The target is methylated-DNA--protein-cysteine methyltransferase.

Target sequence: MKNAFYYETKIGKLGIVENGVGITHIYFGEVIPKDINLVETPLLKKASEQLKEYFDGKRKTFDLPLIPQGTDFQQSVWRSLQEIPYGKTCTYKEVAICVGNEKASRAVGMANNRNPIPIFIPCHRVIGASGKLVGYAGGIGIKEKLLEIESVTILSN

Starting minibinder: MSEKVKRMVELIELQWNDPENFFKYDEEMEALVKEADLDTIKELGEQFLKVLKSLGLSPGQDGLAYELFQGYFNEEQEKAFNEAYEKVKNQ

Computed backbone of the complex, before any changes:
């Protein structure tokens, strides 16, 4: 009962997956498992329309049912991420405090990486304590492009 | 790969694939990094591209290297790791 479709965007091809109840995944590139039904459902169409509005700078929030799968801690992190407003950022420690464990910054970092629905769950809005885009070794990427769309100034090294 | 770096890589993979036990693996990783010399941290950085590939991740995905190691390294260790990783990443 999973359905998926591909969309061309400013940041490349995206695959969006839903399960009849809500959005479960966004994939970067053409990597959706072959056993998933490739059909544009009404929910996927709604998601793609909101995504286009976001990339055009016309949408700041998403109104979509999101069904990410993960541990209770991961779920608490992903809920906290959704509270970070468009065009704003938080540090990993700030998110850790928000989820009730100020000593969990590293666990927040891993949960942020495991986010199955990037963009709709805004993991790109979490940055390092110095205000730098995380890991100048990871440098130029989708996160930088998303923050640029949101007009966030990123501190260089 | 040195035995310390092998274990550090294993711990990253365990944290990624068995997140219910994240904090147990985190304690061990923190201890290993605390005891590691800079050559060990440099070696970890040199191997990190392979680690990302083994997890199905690419080096261009939004600071994954930093997020996986955030808070383990002091300033000198972070510099050593990032310089080694950047050299390998730039191909």
């Amino acid at each position: 009962m999973k359905n998926a479709f591909y969309y061309e965007t400013k940041i490349g091809k995206l695959g969006i997956v839903e399960n009849g109840v809500g959005i479960t995944h966004i994939y970067f590139g053409e990597v959706i498992p072959k056993d998933i039904n490739l059909v544009e459902t009404p929910l996927l169409k709604k998601a793609s329309e909101q995504l286009k509005e976001y990339f055009d700078g016309k949408r700041k929030t998403f109104d979509l049912p999101l069904i990410p799968q993960g541990t209770d801690f991961q779920q608490s992190v992903w809920r906290s991420l959704q509270e970070i407003p468009y065009g704003k950022t938080c540090t990993y420690k700030e998110v850790a405090i928000c989820v009730g464990n100020e000593k969990a910054s590293r666990a927040v970092g891993m949960a942020n990486n495991r986010n199955p629905i990037p963009i709709f769950i805004p993991c790109h809005r979490v940055i390092g304590a110095s205000g730098k885009l995380v890991g100048y070794a990871g440098g130029i990427g989708i996160k930088e492009k998303l923050l640029e769309i949101e007009s966030v100034t990123i501190l260089s090294n | 790969m040195s035995e310390k770096v092998k274990r550090m890589v294993e711990l990253i993979e365990l944290q990624w694939n068995d997140p219910e036990n994240f904090f147990k693996y985190d304690e061990e990783m923190e201890a290993l990094v605390k005891e590691a010399d800079l050559d060990t941290i440099k070696e970890l950085g040199e191997q990190f591209l392979k680690v990302l590939k083994s997890l199905g991740l690419s080096p261009g995905q939004d600071g994954l290297a930093y997020e996986l190691f955030q808070g383990y390294f002091n300033e000198e260790q972070e510099k050593a790791f990032n310089e080694a990783y950047e050299k390998v990443k730039n191909q």

All structures and outcomes here are inferred from computer predictions, not measured.

## Design 1

With binder Gln15 to Met, Phe23 to Met and Ala65 to Pro, does predicted binding match, exceed or fall short of the start?

It roughly matches it, so the start is kept. Position 15 still touches target Met110, position 23 keeps target Ala104 but loses Ala107, and position 65 has no steady partner either way. The binder shifts, at no evident net cost.

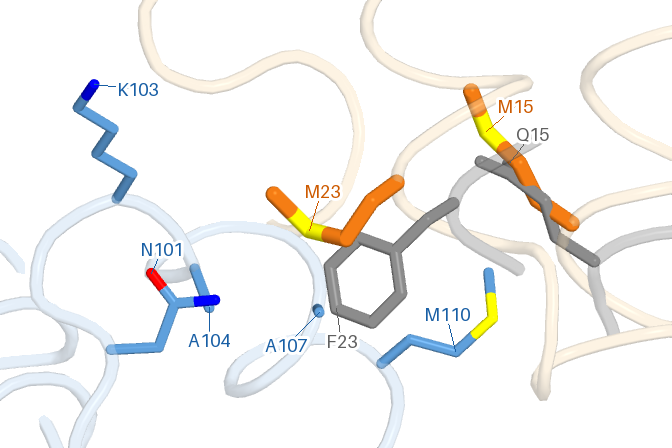
Phe23 to Met and Gln15 to Met (old side chains gray, new orange), with target Ala104, Ala107 and Met110 in blue. The close-ups each come from a single predicted structure, whose polar contacts are dashed; the text goes by what most predictions agree on, which may be fewer bonds.

## Design 2

Is any binding penalty predicted for Gln15 to Glu, Pro19 to Tyr, Gly63 to Leu and Tyr66 to Leu?

Yes, a penalty. Binder Gln15, Pro19 and Tyr66 originally meet target Met110, Thr71 and Val134 respectively, while Gly63 grazes target Val134 and Gly135. The variant cannot be placed reliably, leaving the cause open.

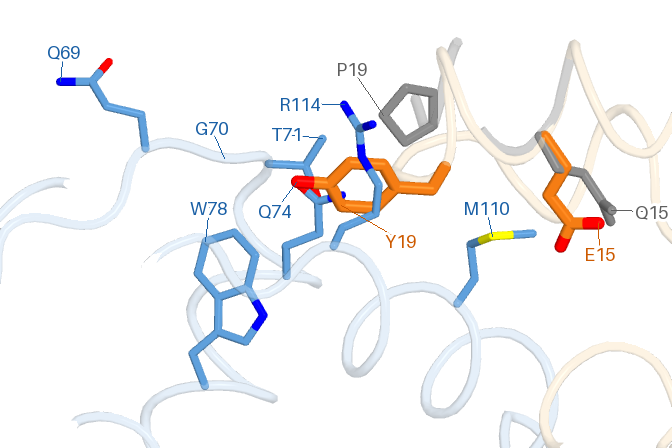
Pro19 to Tyr and Gln15 to Glu, laid onto the earlier pose, with target Thr71, Met110 and Arg114.

## Design 3

True or false: Glu20 to Thr, Asp26 to Gln and Gly60 to Gln together favor predicted binding.

False; they strongly disfavor it. In the start, Glu20 touches target Thr71, Gly60 skims target Ile140, and Asp26 forms a salt bridge with target Arg106. Removing that bridge's negative charge may contribute, but the replacement is not isolated and the new arrangement is uncertain.

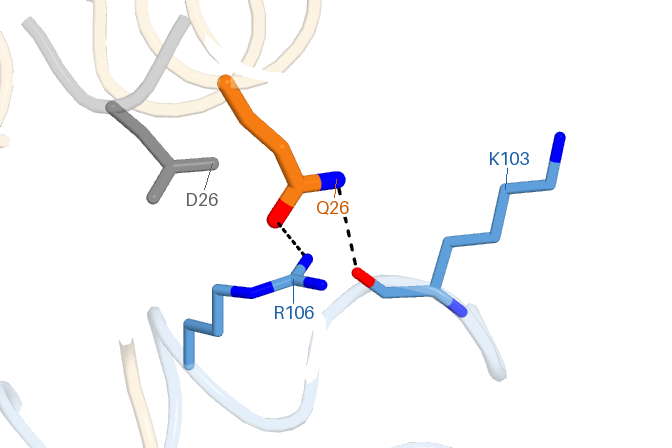
Asp26 to Gln, with target Lys103 and Arg106.

## Design 4

Up, down or flat: where does modelled binding go with Trp16 to Asp, Phe22 to Leu and Pro59 to Leu?

Down. Trp16 originally rests against target Met110, Asn113 and Arg114, and Phe22 against target Arg106, Ala107 and Met110; binder Pro59 has no steady partner. No dependable pose emerges, but losing both rings plausibly strips nonpolar cover from this target helix.

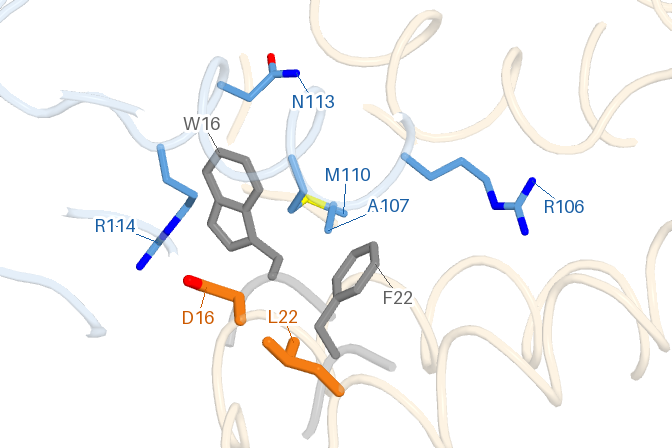
Trp16 to Asp and Phe22 to Leu, laid onto the earlier pose, with target Arg106, Met110 and Arg114.

## Design 5

What affinity change is expected from Pro59 to Glu, Leu64 to Gln, Glu67 to Tyr and Leu68 to Val?

None to speak of. Gln64's amide adds a hydrogen bond to target Asn113, which leucine only touches. Tyr67 trades hydrogen bonds to target Tyr92 and Asn112 for broader packing, while the shorter Val68 loses target Met110. Position 59 stays unengaged. Gains and losses may cancel as the binder shifts.

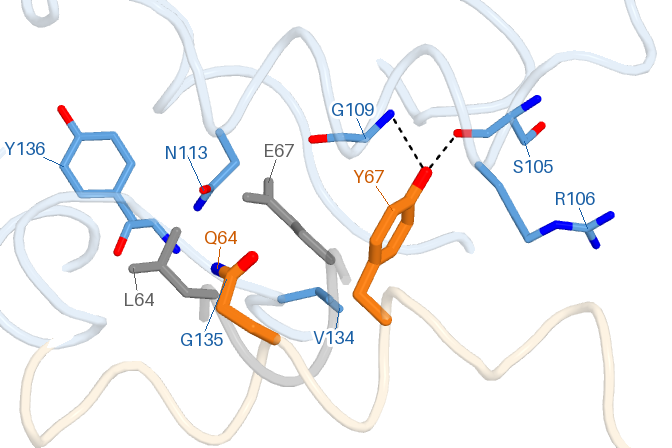
Glu67 to Tyr and Leu64 to Gln, with target Gly109, Asn113 and Val134.

## Design 6

Suppose you are considering ordering Glu67 to Tyr alone. Is it predicted to bind better or worse than the start?

Neither; it is about the same. Glutamate's hydrogen bonds to target Tyr92 and Asn112 give way to contact with target Val134, which suggests that these bonds are replaceable.

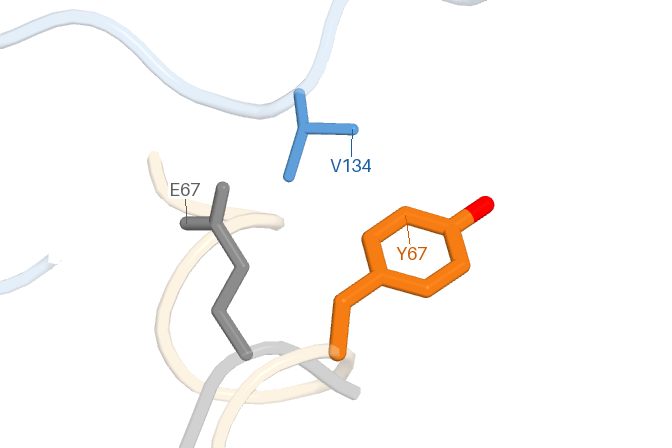
Glu67 to Tyr, with the old binder laid onto the new pose, beside target Val134.

## Design 7

With Trp16 to Ser, does predicted binding match, exceed or fall short of the start?

It falls short, and the binder's placement becomes unclear. Serine is probably too small to cover target Met110, Asn113 and Arg114 as tryptophan does. The start remains the best design so far.

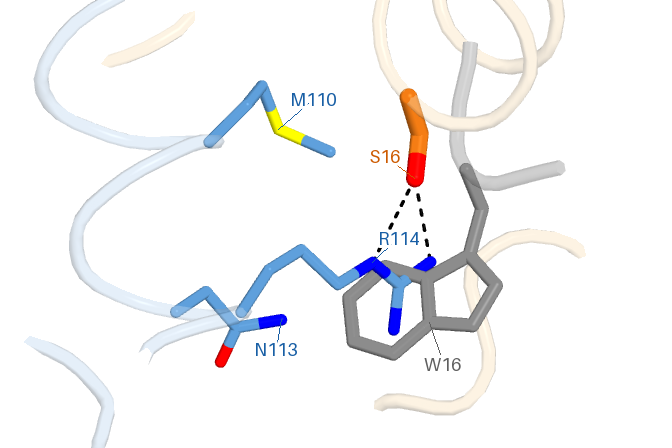
Trp16 to Ser, with target Met110, Asn113 and Arg114.

## Design 8

Is there a predicted binding penalty from Gln15 to Met, Asn17 to Gln, Leu64 to Gln and Leu68 to Val?

None; it is a bonus, and all four carry forward. Val68 keeps leucine's contact with target Met110, and position 17 still lacks a steady partner. Met15 and Gln64 only brush target Met110 and Asn113 respectively, more lightly than their predecessors. These contacts do not explain the gain.

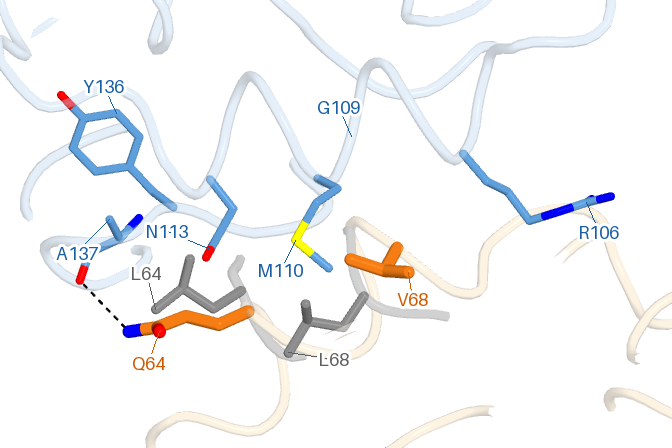
Leu68 to Val and Leu64 to Gln, with target Gly109, Met110 and Asn113.

## Design 9

True or false: relative to design 8, Phe23 to Ala favors predicted binding.

False; it disfavors it. Phe23 nestles against target Phe73, Ala104 and Ala107. The variant has no trustworthy pose, but a lone methyl group probably cannot span this nonpolar patch.

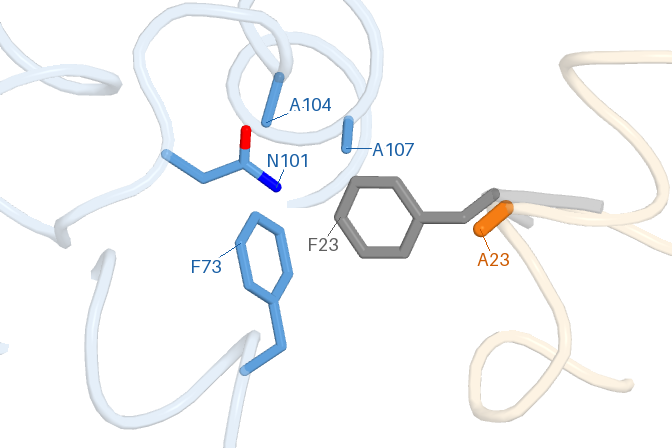
Phe23 to Ala, with target Phe73, Ala104 and Ala107.

## Design 10

Does Phe22 to Gln send computed binding up or down, or leave it flat?

Far down, with no reliable placement. Phe22 lies against target Arg106, Ala107 and Met110, whose exposed carbon atoms likely suit a flat hydrophobic ring much better than a polar amide.

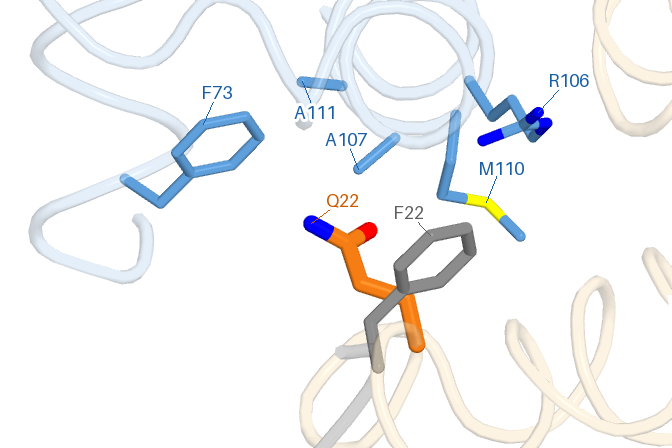
Phe22 to Gln, with target Arg106, Ala107 and Met110.

## Design 11

What is the expected affinity change for Ser2 to Lys?

An increase, making this the best design so far. Neither residue at this loop position steadily touches the target, and binder Trp16 loses contact with target Met110, so the contacts offer no explanation.

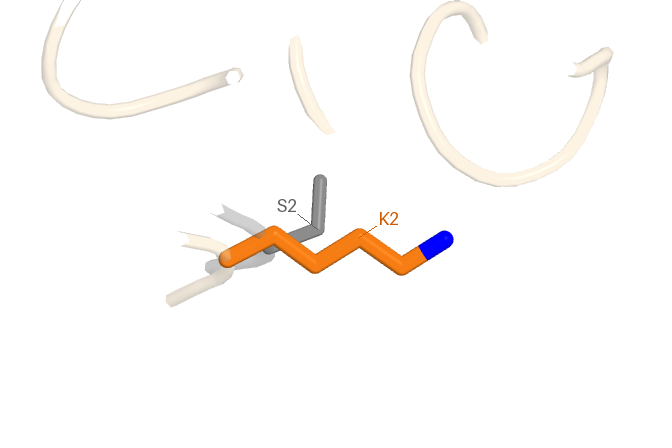
Ser2 to Lys, with no target residue close enough to draw.

## Design 12

Before ordering Asp62 to Gln, Glu67 to Tyr and Ala80 to Val together, should you expect better or worse binding than design 11?

Better, and all three are kept. Tyr67 leans on target Tyr92 and Val134, giving up glutamate's hydrogen bonds to target Tyr92, Asn112 and Asn113. Positions 62 and 80 remain unengaged. The binder shifts, and Trp16 regains target Met110 and hydrogen-bonds to target Asn113. No single replacement earns the credit, especially as Tyr67 alone is neutral in design 6.

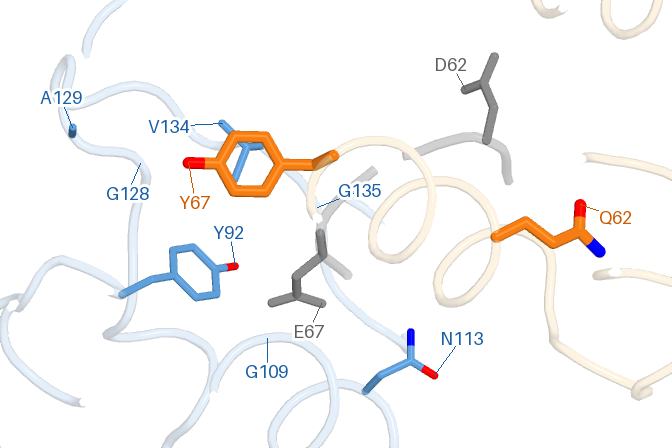
Glu67 to Tyr and Asp62 to Gln, with target Tyr92, Asn113 and Val134.

## Design 13

With Phe23 to Pro, Ala65 to Arg and Gly71 to Ser, does modelled binding match, exceed or fall short of design 12?

It falls far short. Pro23 abandons target Phe73, Ala104 and Ala107 and may distort its own helix, while Trp16 loses target Met110 and Asn113. New hydrogen bonds, from Arg65 to target Asn113 and from Ser71 to target Arg106, apparently cannot compensate.

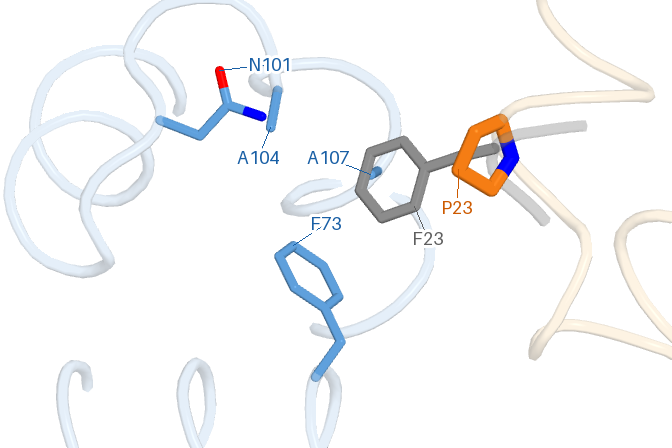
Phe23 to Pro, with target Phe73, Ala104 and Ala107.

## Design 14

Do Glu20 to Lys, Glu30 to Gly, Gly63 to Ala and Tyr67 to Asn bring any predicted binding penalty?

Yes, they do. Position 30 loses a salt bridge with target Arg106, and position 20 loosens its contact with target Thr71. Asn67 gains a hydrogen bond to the backbone of target Val134 but gives up target Tyr92; position 63 still grazes target Val134. Any of these losses could matter.

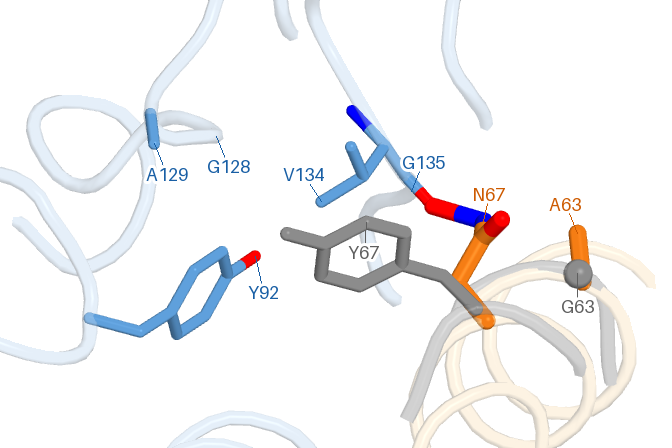
Tyr67 to Asn and Gly63 to Ala, with target Tyr92, Val134 and Gly135.

## Design 15

True or false: Gln61 to His favors predicted binding relative to design 12.

False; it disfavors it. Both residues hydrogen-bond with target Asn113 and sit against target Asn113 and Ala137, so the contacts leave the drop unexplained.

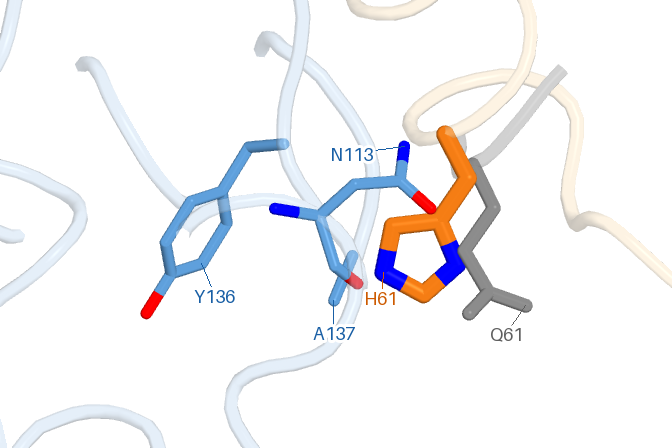
Gln61 to His, with target Asn113, Tyr136 and Ala137.

## Design 16

Up, down or flat: how does predicted binding respond to Glu30 to Lys, Gln61 to His and Val68 to Asp?

Far down. Lys30 turns a salt bridge with target Arg106 into a meeting of positive charges. Asp68 keeps target Gly109 but loses valine's contacts with target Arg106 and Met110. His61 keeps glutamine's contacts and costs less alone, so the charge changes probably add to the loss.

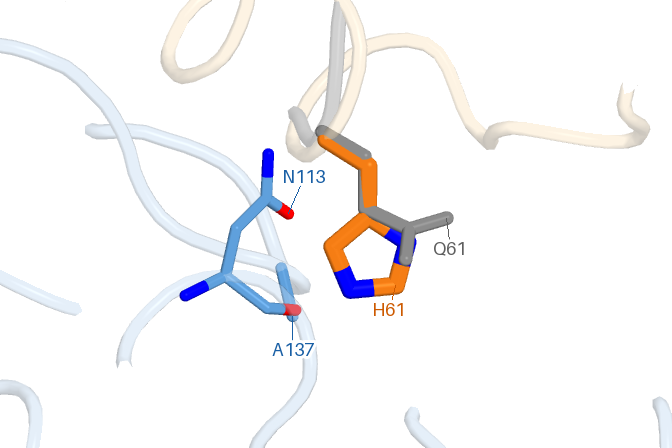
Gln61 to His, with target Asn113 and Ala137.

## What the target wants

Design 12 is the best overall, with a confidently modelled interface and far better predicted binding than the start.

Final sequence: MKEKVKRMVELIELMWQDPENFFKYDEEMEALVKEADLDTIKELGEQFLKVLKSLGLSPGQQGQAYYVFQGYFNEEQEKVFNEAYEKVKNQ

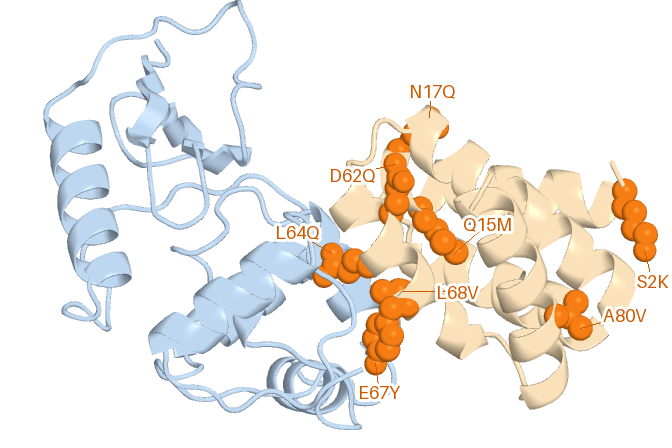
The final complex, with the target pale blue, the binder pale orange and side chains that differ from the start as orange spheres.

The predictions favor large aromatic side chains at binder positions 16, 22 and 23, covering the target helix from Arg106 to Arg114 and nearby Phe73 and Ala104. They also favor designs that keep acidic Asp26 and Glu30 beside target Arg106, though neither is tested alone, and glutamine over histidine at position 61, against target Asn113.

The best design also places polar Gln64 at target Asn113, nonpolar Val68 on target Met110, and Tyr67 against target Tyr92 and Val134, although their individual benefits are unproven.

The predictions argue against small or polar substitutes for Trp16, Phe22 and Phe23. Less directly, they discourage proline at binder position 23, a positive charge facing target Arg106, and an acid at binder position 68.